# Designing a minibinder for MutT

The target is the 8-oxo-dGTP pyrophosphatase MutT (NUDIX family) from Pseudomonadota.

Target sequence: MLKTFWNAALSPLLRRPARFQVAALCFRKGPDGPEILMITSRDTGRWILPKGWPKPGLNAEGTACEEAWEEAGVRAKKAPARKIGQYHYDKRLKGGVPVLTEVDVYAVEVENLHKTFPEMSERTRRWMSPPEAAAAVDEPDLKELLENLPSDLGT

Starting binder: HHHHDDDDGGPDDEIELRRMLREDAPIDIAFYHLTRVFSLSDLYALRQLVLNLMKTQPQDYDFFLQKLIITRALIAQKEAQ

Computed backbone of the complex, before any changes:
Amino acid sequence: MLKTFWNAALSPLLRRPARFQVAALCFRKGPDGPEILMITSRDTGRWILPKGWPKPGLNAEGTACEEAWEEAGVRAKKAPARKIGQYHYDKRLKGGVPVLTEVDVYAVEVENLHKTFPEMSERTRRWMSPPEAAAAVDEPDLKELLENLPSDLGT
Amino acid sequence: HHHHDDDDGGPDDEIELRRMLREDAPIDIAFYHLTRVFSLSDLYALRQLVLNLMKTQPQDYDFFLQKLIITRALIAQKEAQ
Repeated sequence: MLKTFWNAALSPLLRRPARFQVAALCFRKGPDGPEILMITSRDTGRWILPKGWPKPGLNAEGTACEEAWEEAGVRAKKAPARKIGQYHYDKRLKGGVPVLTEVDVYAVEVENLHKTFPEMSERTRRWMSPPEAAAAVDEPDLKELLENLPSDLGT
Repeated sequence: HHHHDDDDGGPDDEIELRRMLREDAPIDIAFYHLTRVFSLSDLYALRQLVLNLMKTQPQDYDFFLQKLIITRALIAQKEAQ
């Protein structure tokens, strides 16, 4: 049984640091509210948001917009992206190692979509209503985020 | 055929794996410096704690294995004195 003061010093050293990604919730205004641009994952074709690791030289907003471009061909409106929520999932790295990954989600208003973009041969993209998107994704926290989007996205 | 454990893998995943291993190393160094002053009885308790974490958190087995290696080395040093 370890002494109490050793437990306080040990606890931070017995946790692997969380991994951190940024996602883009790409939206457009529709007649029945906002529509969300969803994409398929590379291997299994699951519906996900564009996302990735922080990019060197970019802040989180810049990373979100760059992932939206690379993975979905999004040209964002000039207004700044804003953080609207967060979710987590177990990402499988090479060799199948699961790593707890926290994802900060930024709302990105779409100016237009390009027909050619870096990952066009690997991704399907589809506009969905928030209820459709929530039903399509696997992660419970992401379902909750999509079900409770800020009301001002549609305005 | 793809396995059902598929993910949205990409070229940056190998960069992130290297970052993870780099971030583990300072933690291992801090762990060694904190625990090298423990009594032998505290080192035995620590060994059991780490073994329990390896069982209950198998996804981080490699992370805890390094702590176990450090703890066993410290035990061996103190038992030889």

All structures and effects on binding described here are computed predictions, not measurements.

## The N-terminal loop and the helices

What happens when the starting binder, our first reference, takes Gly9Asp in its N-terminal loop and Lys67Val in helix 3?

Result: The pair is expected to hurt badly. The Gly9 backbone hydrogen-bonds to target Arg42, while Lys67 only grazes target Leu13 and Leu14. The variant cannot be placed reliably on the target. The loop may need glycine's flexibility, but neither swap is tested alone.

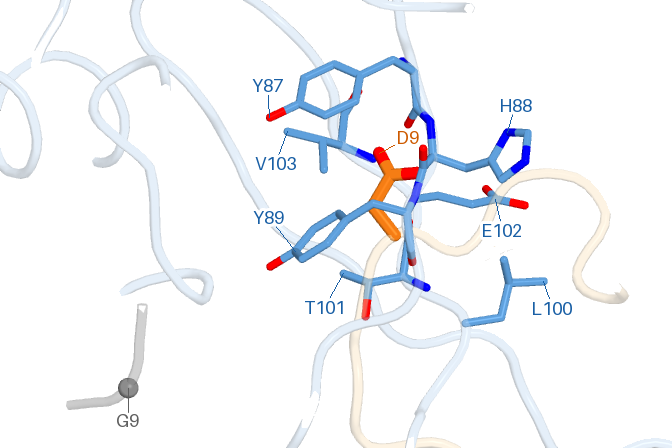
Gly9Asp overlaid on the reference pose near target Tyr87, Tyr89 and Glu102, with the old side chain gray, the new one orange and target residues blue. Each close-up shows one of several predicted models, with close polar atoms joined by dashes; the text follows the consensus of the predictions, so the two can differ.

How does Leu65Phe fare in binder helix 3?

Result: It is predicted to be harmful. Neither side chain has a lasting contact with the target. Elsewhere, target Arg16 gains packing with binder Asp60 and loses it with binder Met20, a shift that does not clearly explain the outcome.

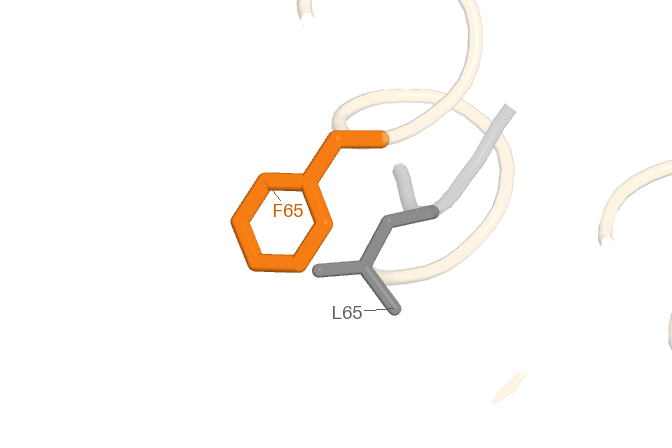
Leu65Phe, with no target residue near enough to draw.

What does Glu14Asp, a shorter acid in binder helix 1, do?

Result: The swap is predicted to be harmless but no improvement, so it is not kept. Glu14 has no regular partner, and Asp14 merely brushes target Lys94. Binder Asp8 loses its packing with target Ser41 and Ile48 and its hydrogen bond to the Arg42 backbone, apparently at little cost.

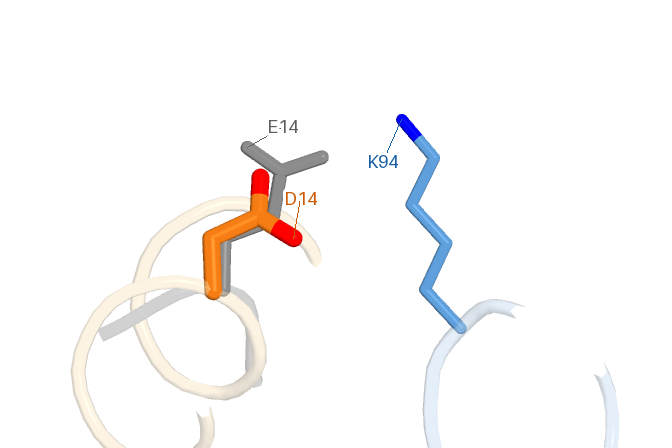
Glu14Asp beside target Lys94.

What follows from Ala30Ile, farther along binder helix 1?

Result: This is expected to hurt severely. Ala30 rests against target Leu13, whereas the isoleucine variant has no dependable bound arrangement. Isoleucine branches right beside the backbone, which may fit poorly at this spot on the helix.

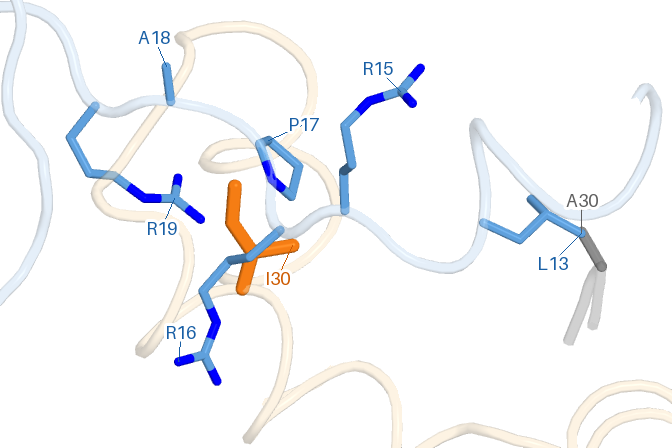
Ala30Ile overlaid on the reference pose, near target Leu13, Arg16 and Pro17.

How does binder helix 3 respond to Phe63Glu?

Result: The change is predicted to be very harmful. Phe63 lies against target Leu14, Arg15 and Arg16, and with glutamate the binder's placement becomes uncertain. An acid might seem a natural partner for arginines, but their long side chains also offer surface for a ring to cover, and that packing probably matters more here.

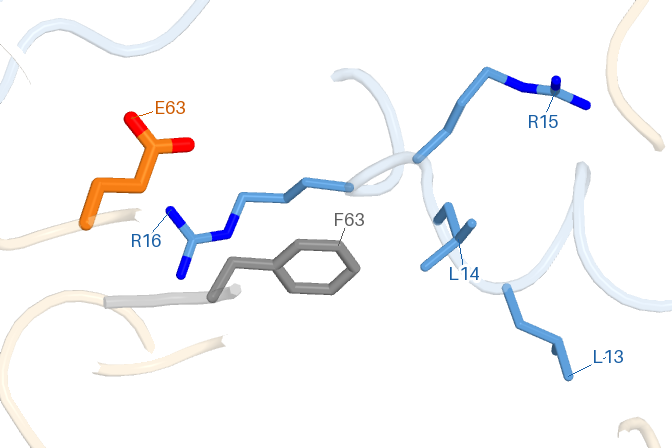
Phe63Glu overlaid on the reference pose, with target Leu13, Leu14, Arg15 and Arg16.

## Acidic side chains facing the target

What if Asp8Asn removes a charge from the binder's N-terminal loop?

Result: The swap is expected to hurt. Asp8 forms salt bridges with target Arg42, Lys51 and Arg123, hydrogen-bonds to the Arg42 backbone and nestles against Ser41 and Ile48. No trustworthy complex emerges with asparagine. Since the size is nearly unchanged, this basic pocket seems to want the negative charge, even with target Glu71 nearby.

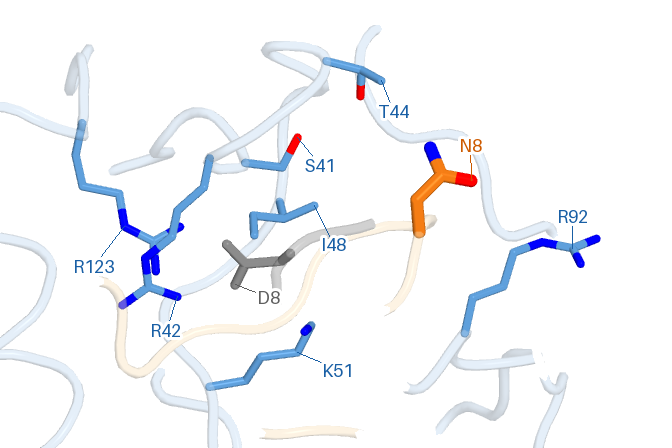
Asp8Asn overlaid on the reference pose, among target Ser41, Arg42, Ile48, Lys51 and Arg123.

What is the effect of Glu16Asp in binder helix 1?

Result: Shortening this acid is predicted to be harmful. Glu16 makes a salt bridge with target Arg19 and leans on Trp53, while the variant's contacts are too uncertain to read. Aspartate keeps the charge, so the likely loss is the reach needed to serve both partners.

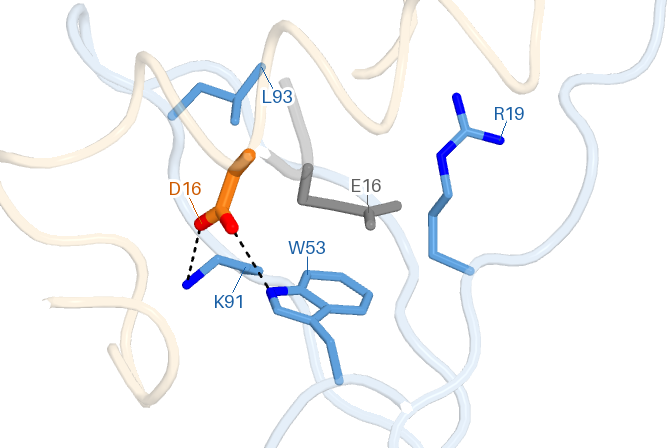
Glu16Asp with target Arg19, Trp53, Lys91 and Leu93.

How do Asp13Gly in binder helix 1 and Phe63Tyr in helix 3 fare together?

Result: They are expected to hurt greatly. Asp13 hydrogen-bonds to target Trp53, pairs with Lys91 and touches Leu93, while Phe63 covers target Leu14 through Arg16. The variant finds no convincing position. Glycine removes a well-connected side chain and tyrosine adds a hydroxyl to a packed ring, so either could be responsible.

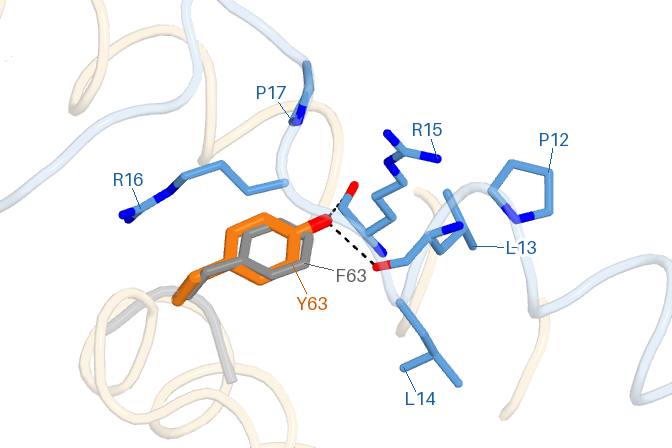
Phe63Tyr beside the target stretch from Pro12 to Pro17.

## The hydrophobic face and its surroundings

What happens with Leu46Pro in binder helix 2?

Result: It is predicted to be highly harmful. Leu46 meets target Leu2 and Leu10, and the proline variant cannot be positioned with confidence. Proline offers less hydrophobic surface and lacks the backbone hydrogen-bond donor a helix uses, so it may disturb both contact and fold.

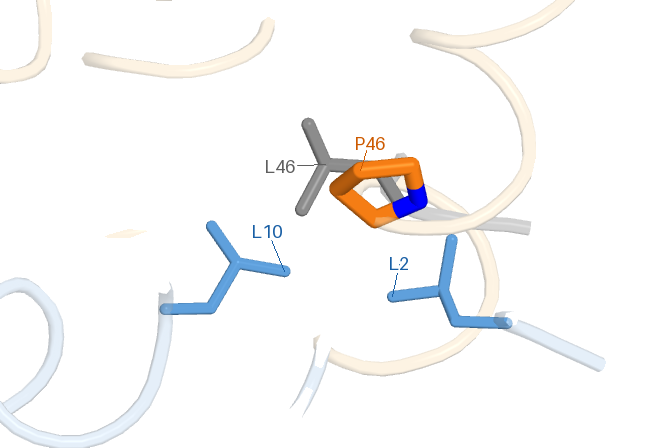
Leu46Pro overlaid on the reference pose, next to target Leu2 and Leu10.

And if Leu46Pro comes with Glu23Phe in binder helix 1?

Result: This variant is also expected to hurt badly, and its placement is unresolved. Phenylalanine cannot form the salt bridge that Glu23 makes with target Arg19. However, the proline alone is enough for a large predicted loss, so little can be learned about position 23.

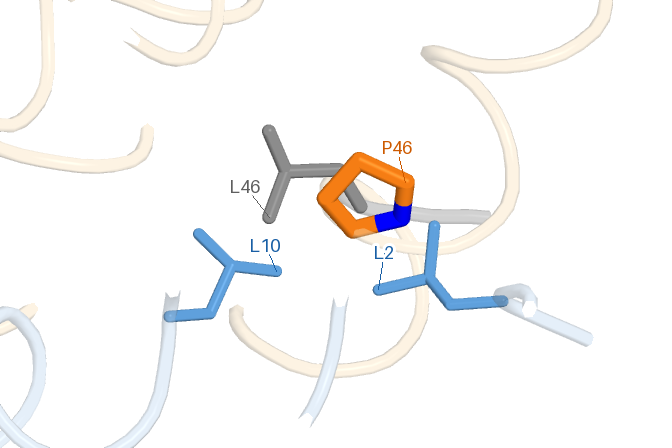
Leu46Pro from the double swap, overlaid on the reference pose by target Leu2 and Leu10.

What does Val37Phe do at the end of binder helix 1?

Result: It is expected to make little difference and is set aside. Val37 skims target Trp6, and the larger ring finds no lasting partner. In the binder's loop, His3 reaches target Pro140 and Asp5 picks up target Lys51 and Tyr89, while Asp8 lets go of target Ser41, Ile48 and the Arg42 backbone. These changes may offset one another.

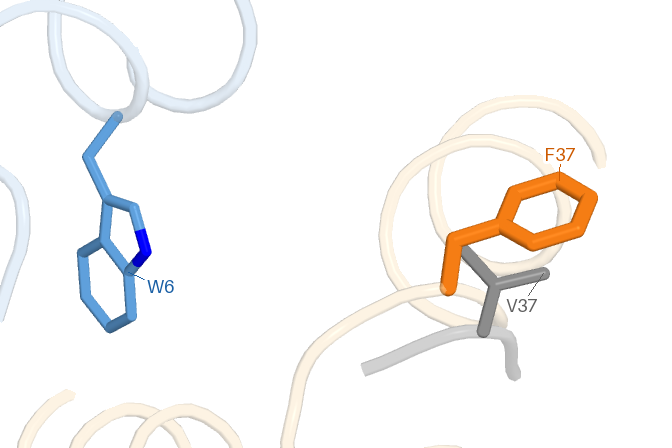
Val37Phe near target Trp6.

What comes of combining Asp13Glu in binder helix 1 with Phe63Asp in helix 3?

Result: The combination is predicted to be very harmful, with no reliable bound structure. A longer acid might misalign the contacts Asp13 makes with target Trp53 and Lys91. Losing the ring against target Leu14 through Arg16 echoes Phe63Glu, though this variant cannot separate the two swaps.

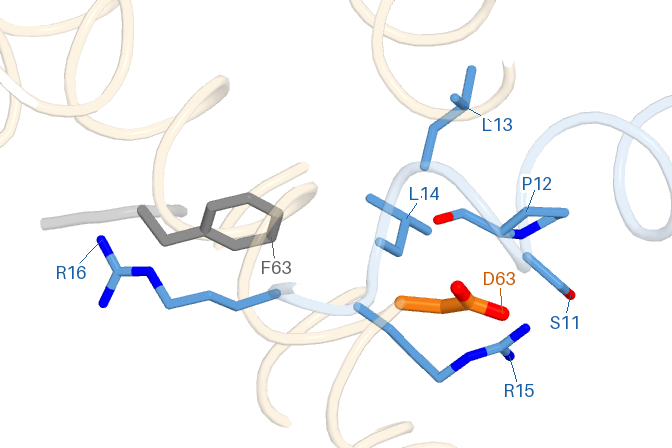
Phe63Asp overlaid on the reference pose, along target Ser11 to Arg16.

How does Leu34Val play out in binder helix 1?

Result: The swap is predicted to be neutral, and the reference stands. Leu34 contacts target Trp6, Ala9 and Leu10; valine trades Trp6 for Leu13. Among other shifts, binder Phe38 moves from target Trp6 to Phe5, and binder Leu49 takes up Trp6. This hydrophobic surface seems able to repack around a smaller side chain.

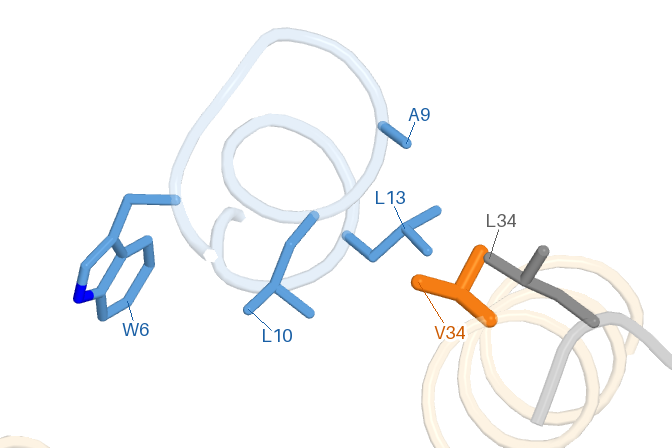
Leu34Val with target Trp6, Ala9, Leu10 and Leu13.

## In and around helix 1 and the loop before it

What if the binder takes Asp8Gly in the loop and Glu23His in helix 1?

Result: Together they are expected to hurt. The swaps remove the acids that pair with target Arg42, Lys51 and Arg123 (Asp8) and with target Arg19 (Glu23), leaving the binding mode unclear. This agrees with Asp8Asn, but each swap's share is unknown.

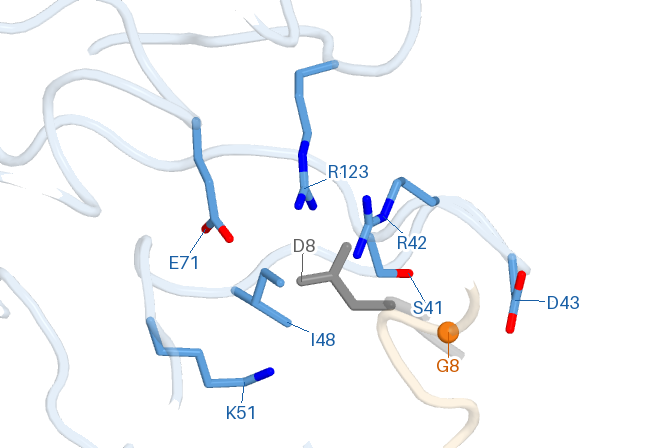
Asp8Gly among target Arg42, Lys51, Glu71 and Arg123.

What does Asp28Asn change in binder helix 1?

Result: It is predicted to be helpful, and this variant becomes the reference. Neither residue holds a contact with the target, though binder Glu16 adds packing against target Arg19. Removing a charge from an acid-rich helix might act indirectly, but the contacts do not establish a cause.

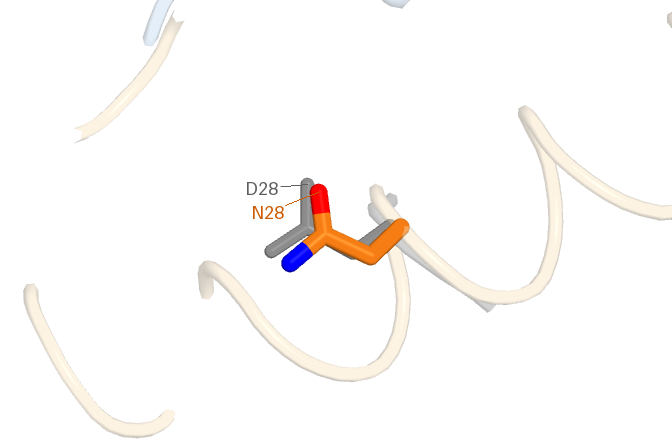
Asp28Asn, with no target residue within drawing distance.

How do Pro26Gln in binder helix 1 and Ser41Gln in helix 2 fare on this reference?

Result: The pair is expected to help greatly, and both join Asn28 in the new reference. Neither position engages the target consistently, before or after. Elsewhere, binder Asp7 gains a backbone hydrogen bond with target Arg42 and recovers the starting design's salt bridge to Arg46, while binder Lys67 settles against target Leu14. Replacing proline may make helix 1 more regular, but neither swap can be credited alone.

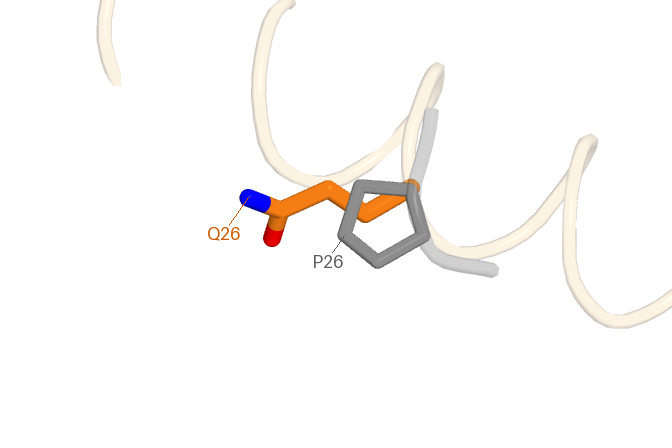
Pro26Gln, with no target residue close enough to appear.

What about His4Val, near the binder's N-terminus?

Result: The swap is expected neither to help nor to hurt, so His4 stays. Neither side chain has a steady partner on the target. Binder Asp7 loses its backbone hydrogen bond to target Arg42, suggesting that this bond alone does not explain the preceding gain.

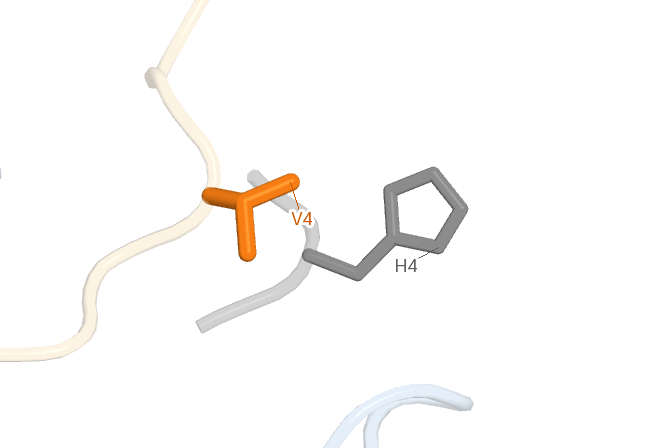
His4Val with the old binder overlaid on the new pose and no target residue near enough to show.

What happens when Glu16Phe puts a ring in binder helix 1?

Result: This is predicted to be strongly harmful. Phenylalanine keeps the contact with target Trp53 but loses both the salt bridge and the packing with Arg19. Binder Met20 also parts from target Arg16 and Val99, and binder Asp42 loses a hydrogen bond to target Trp6. Together with Glu16Asp, this suggests the position needs both charge and length.

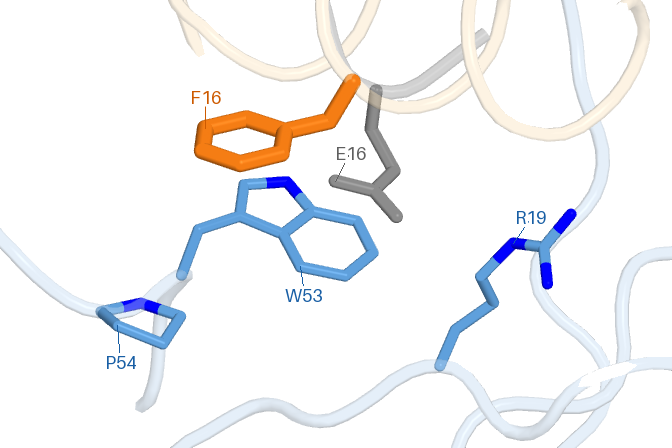
Glu16Phe with target Arg19, Trp53 and Pro54.

How does binder helix 1 take Ala30Phe?

Result: The swap is predicted to be harmless, with no clear gain, and is not carried forward. Phenylalanine touches target Leu13 just as alanine does. Size alone therefore cannot explain the Ala30Ile outcome, and branching beside the backbone is the likelier cause.

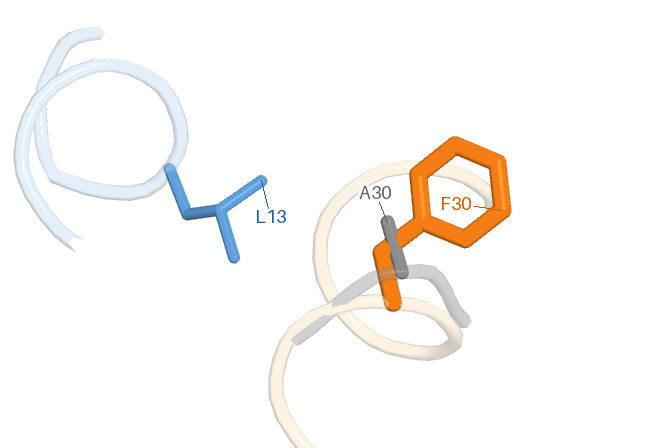
Ala30Phe against target Leu13.

## What the target wants from a binder

The best design carries Pro26Gln, Asp28Asn and Ser41Gln, and is predicted to bind far better than the start.

Final binder: HHHHDDDDGGPDDEIELRRMLREDAQINIAFYHLTRVFSLQDLYALRQLVLNLMKTQPQDYDFFLQKLIITRALIAQKEAQ

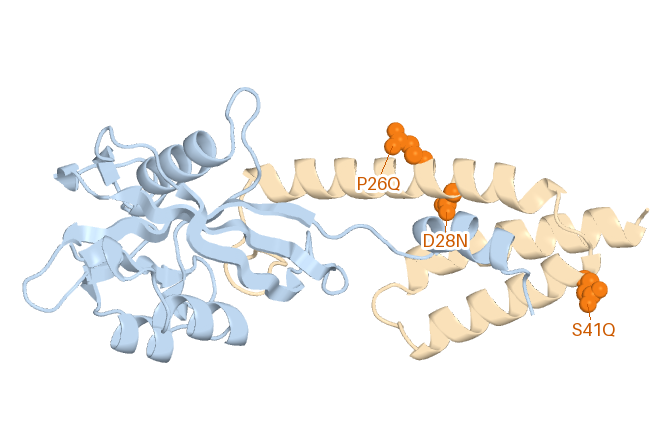
The final complex, with the target pale blue, the binder pale orange and the side chains that differ from the start as orange spheres.

The predictions favor acids facing the target's basic residues. The clearest cases are binder Asp8, in the pocket formed by target Arg42, Lys51 and Arg123, and binder Glu16, long enough to span target Arg19 and Trp53. Binder Asp13 and Glu23 pair with target Lys91 and Arg19 respectively, though neither is varied alone. Binder Asp24, Asp60 and Asp62 surround target Arg16 and remain untested.

The predictions also favor a hydrophobic face against the target's N-terminal region, from Leu2 to Leu14. Binder Ile27, Phe31, Leu34 and Leu46 contribute to it, and Phe63 extends it over target Arg15 and Arg16. There is some latitude, since binder position 34 accepts valine and position 30 accepts phenylalanine.

The swaps disfavored in the binder are those that neutralize Asp8, shorten Glu16 or make it aromatic, or place an acid at 63, isoleucine at 30, proline at 46 or phenylalanine at 65. The predicted gains come from keeping the contact residues and placing neutral amides outside the direct interface: asparagine at 28, and glutamines at 26 and 41 together.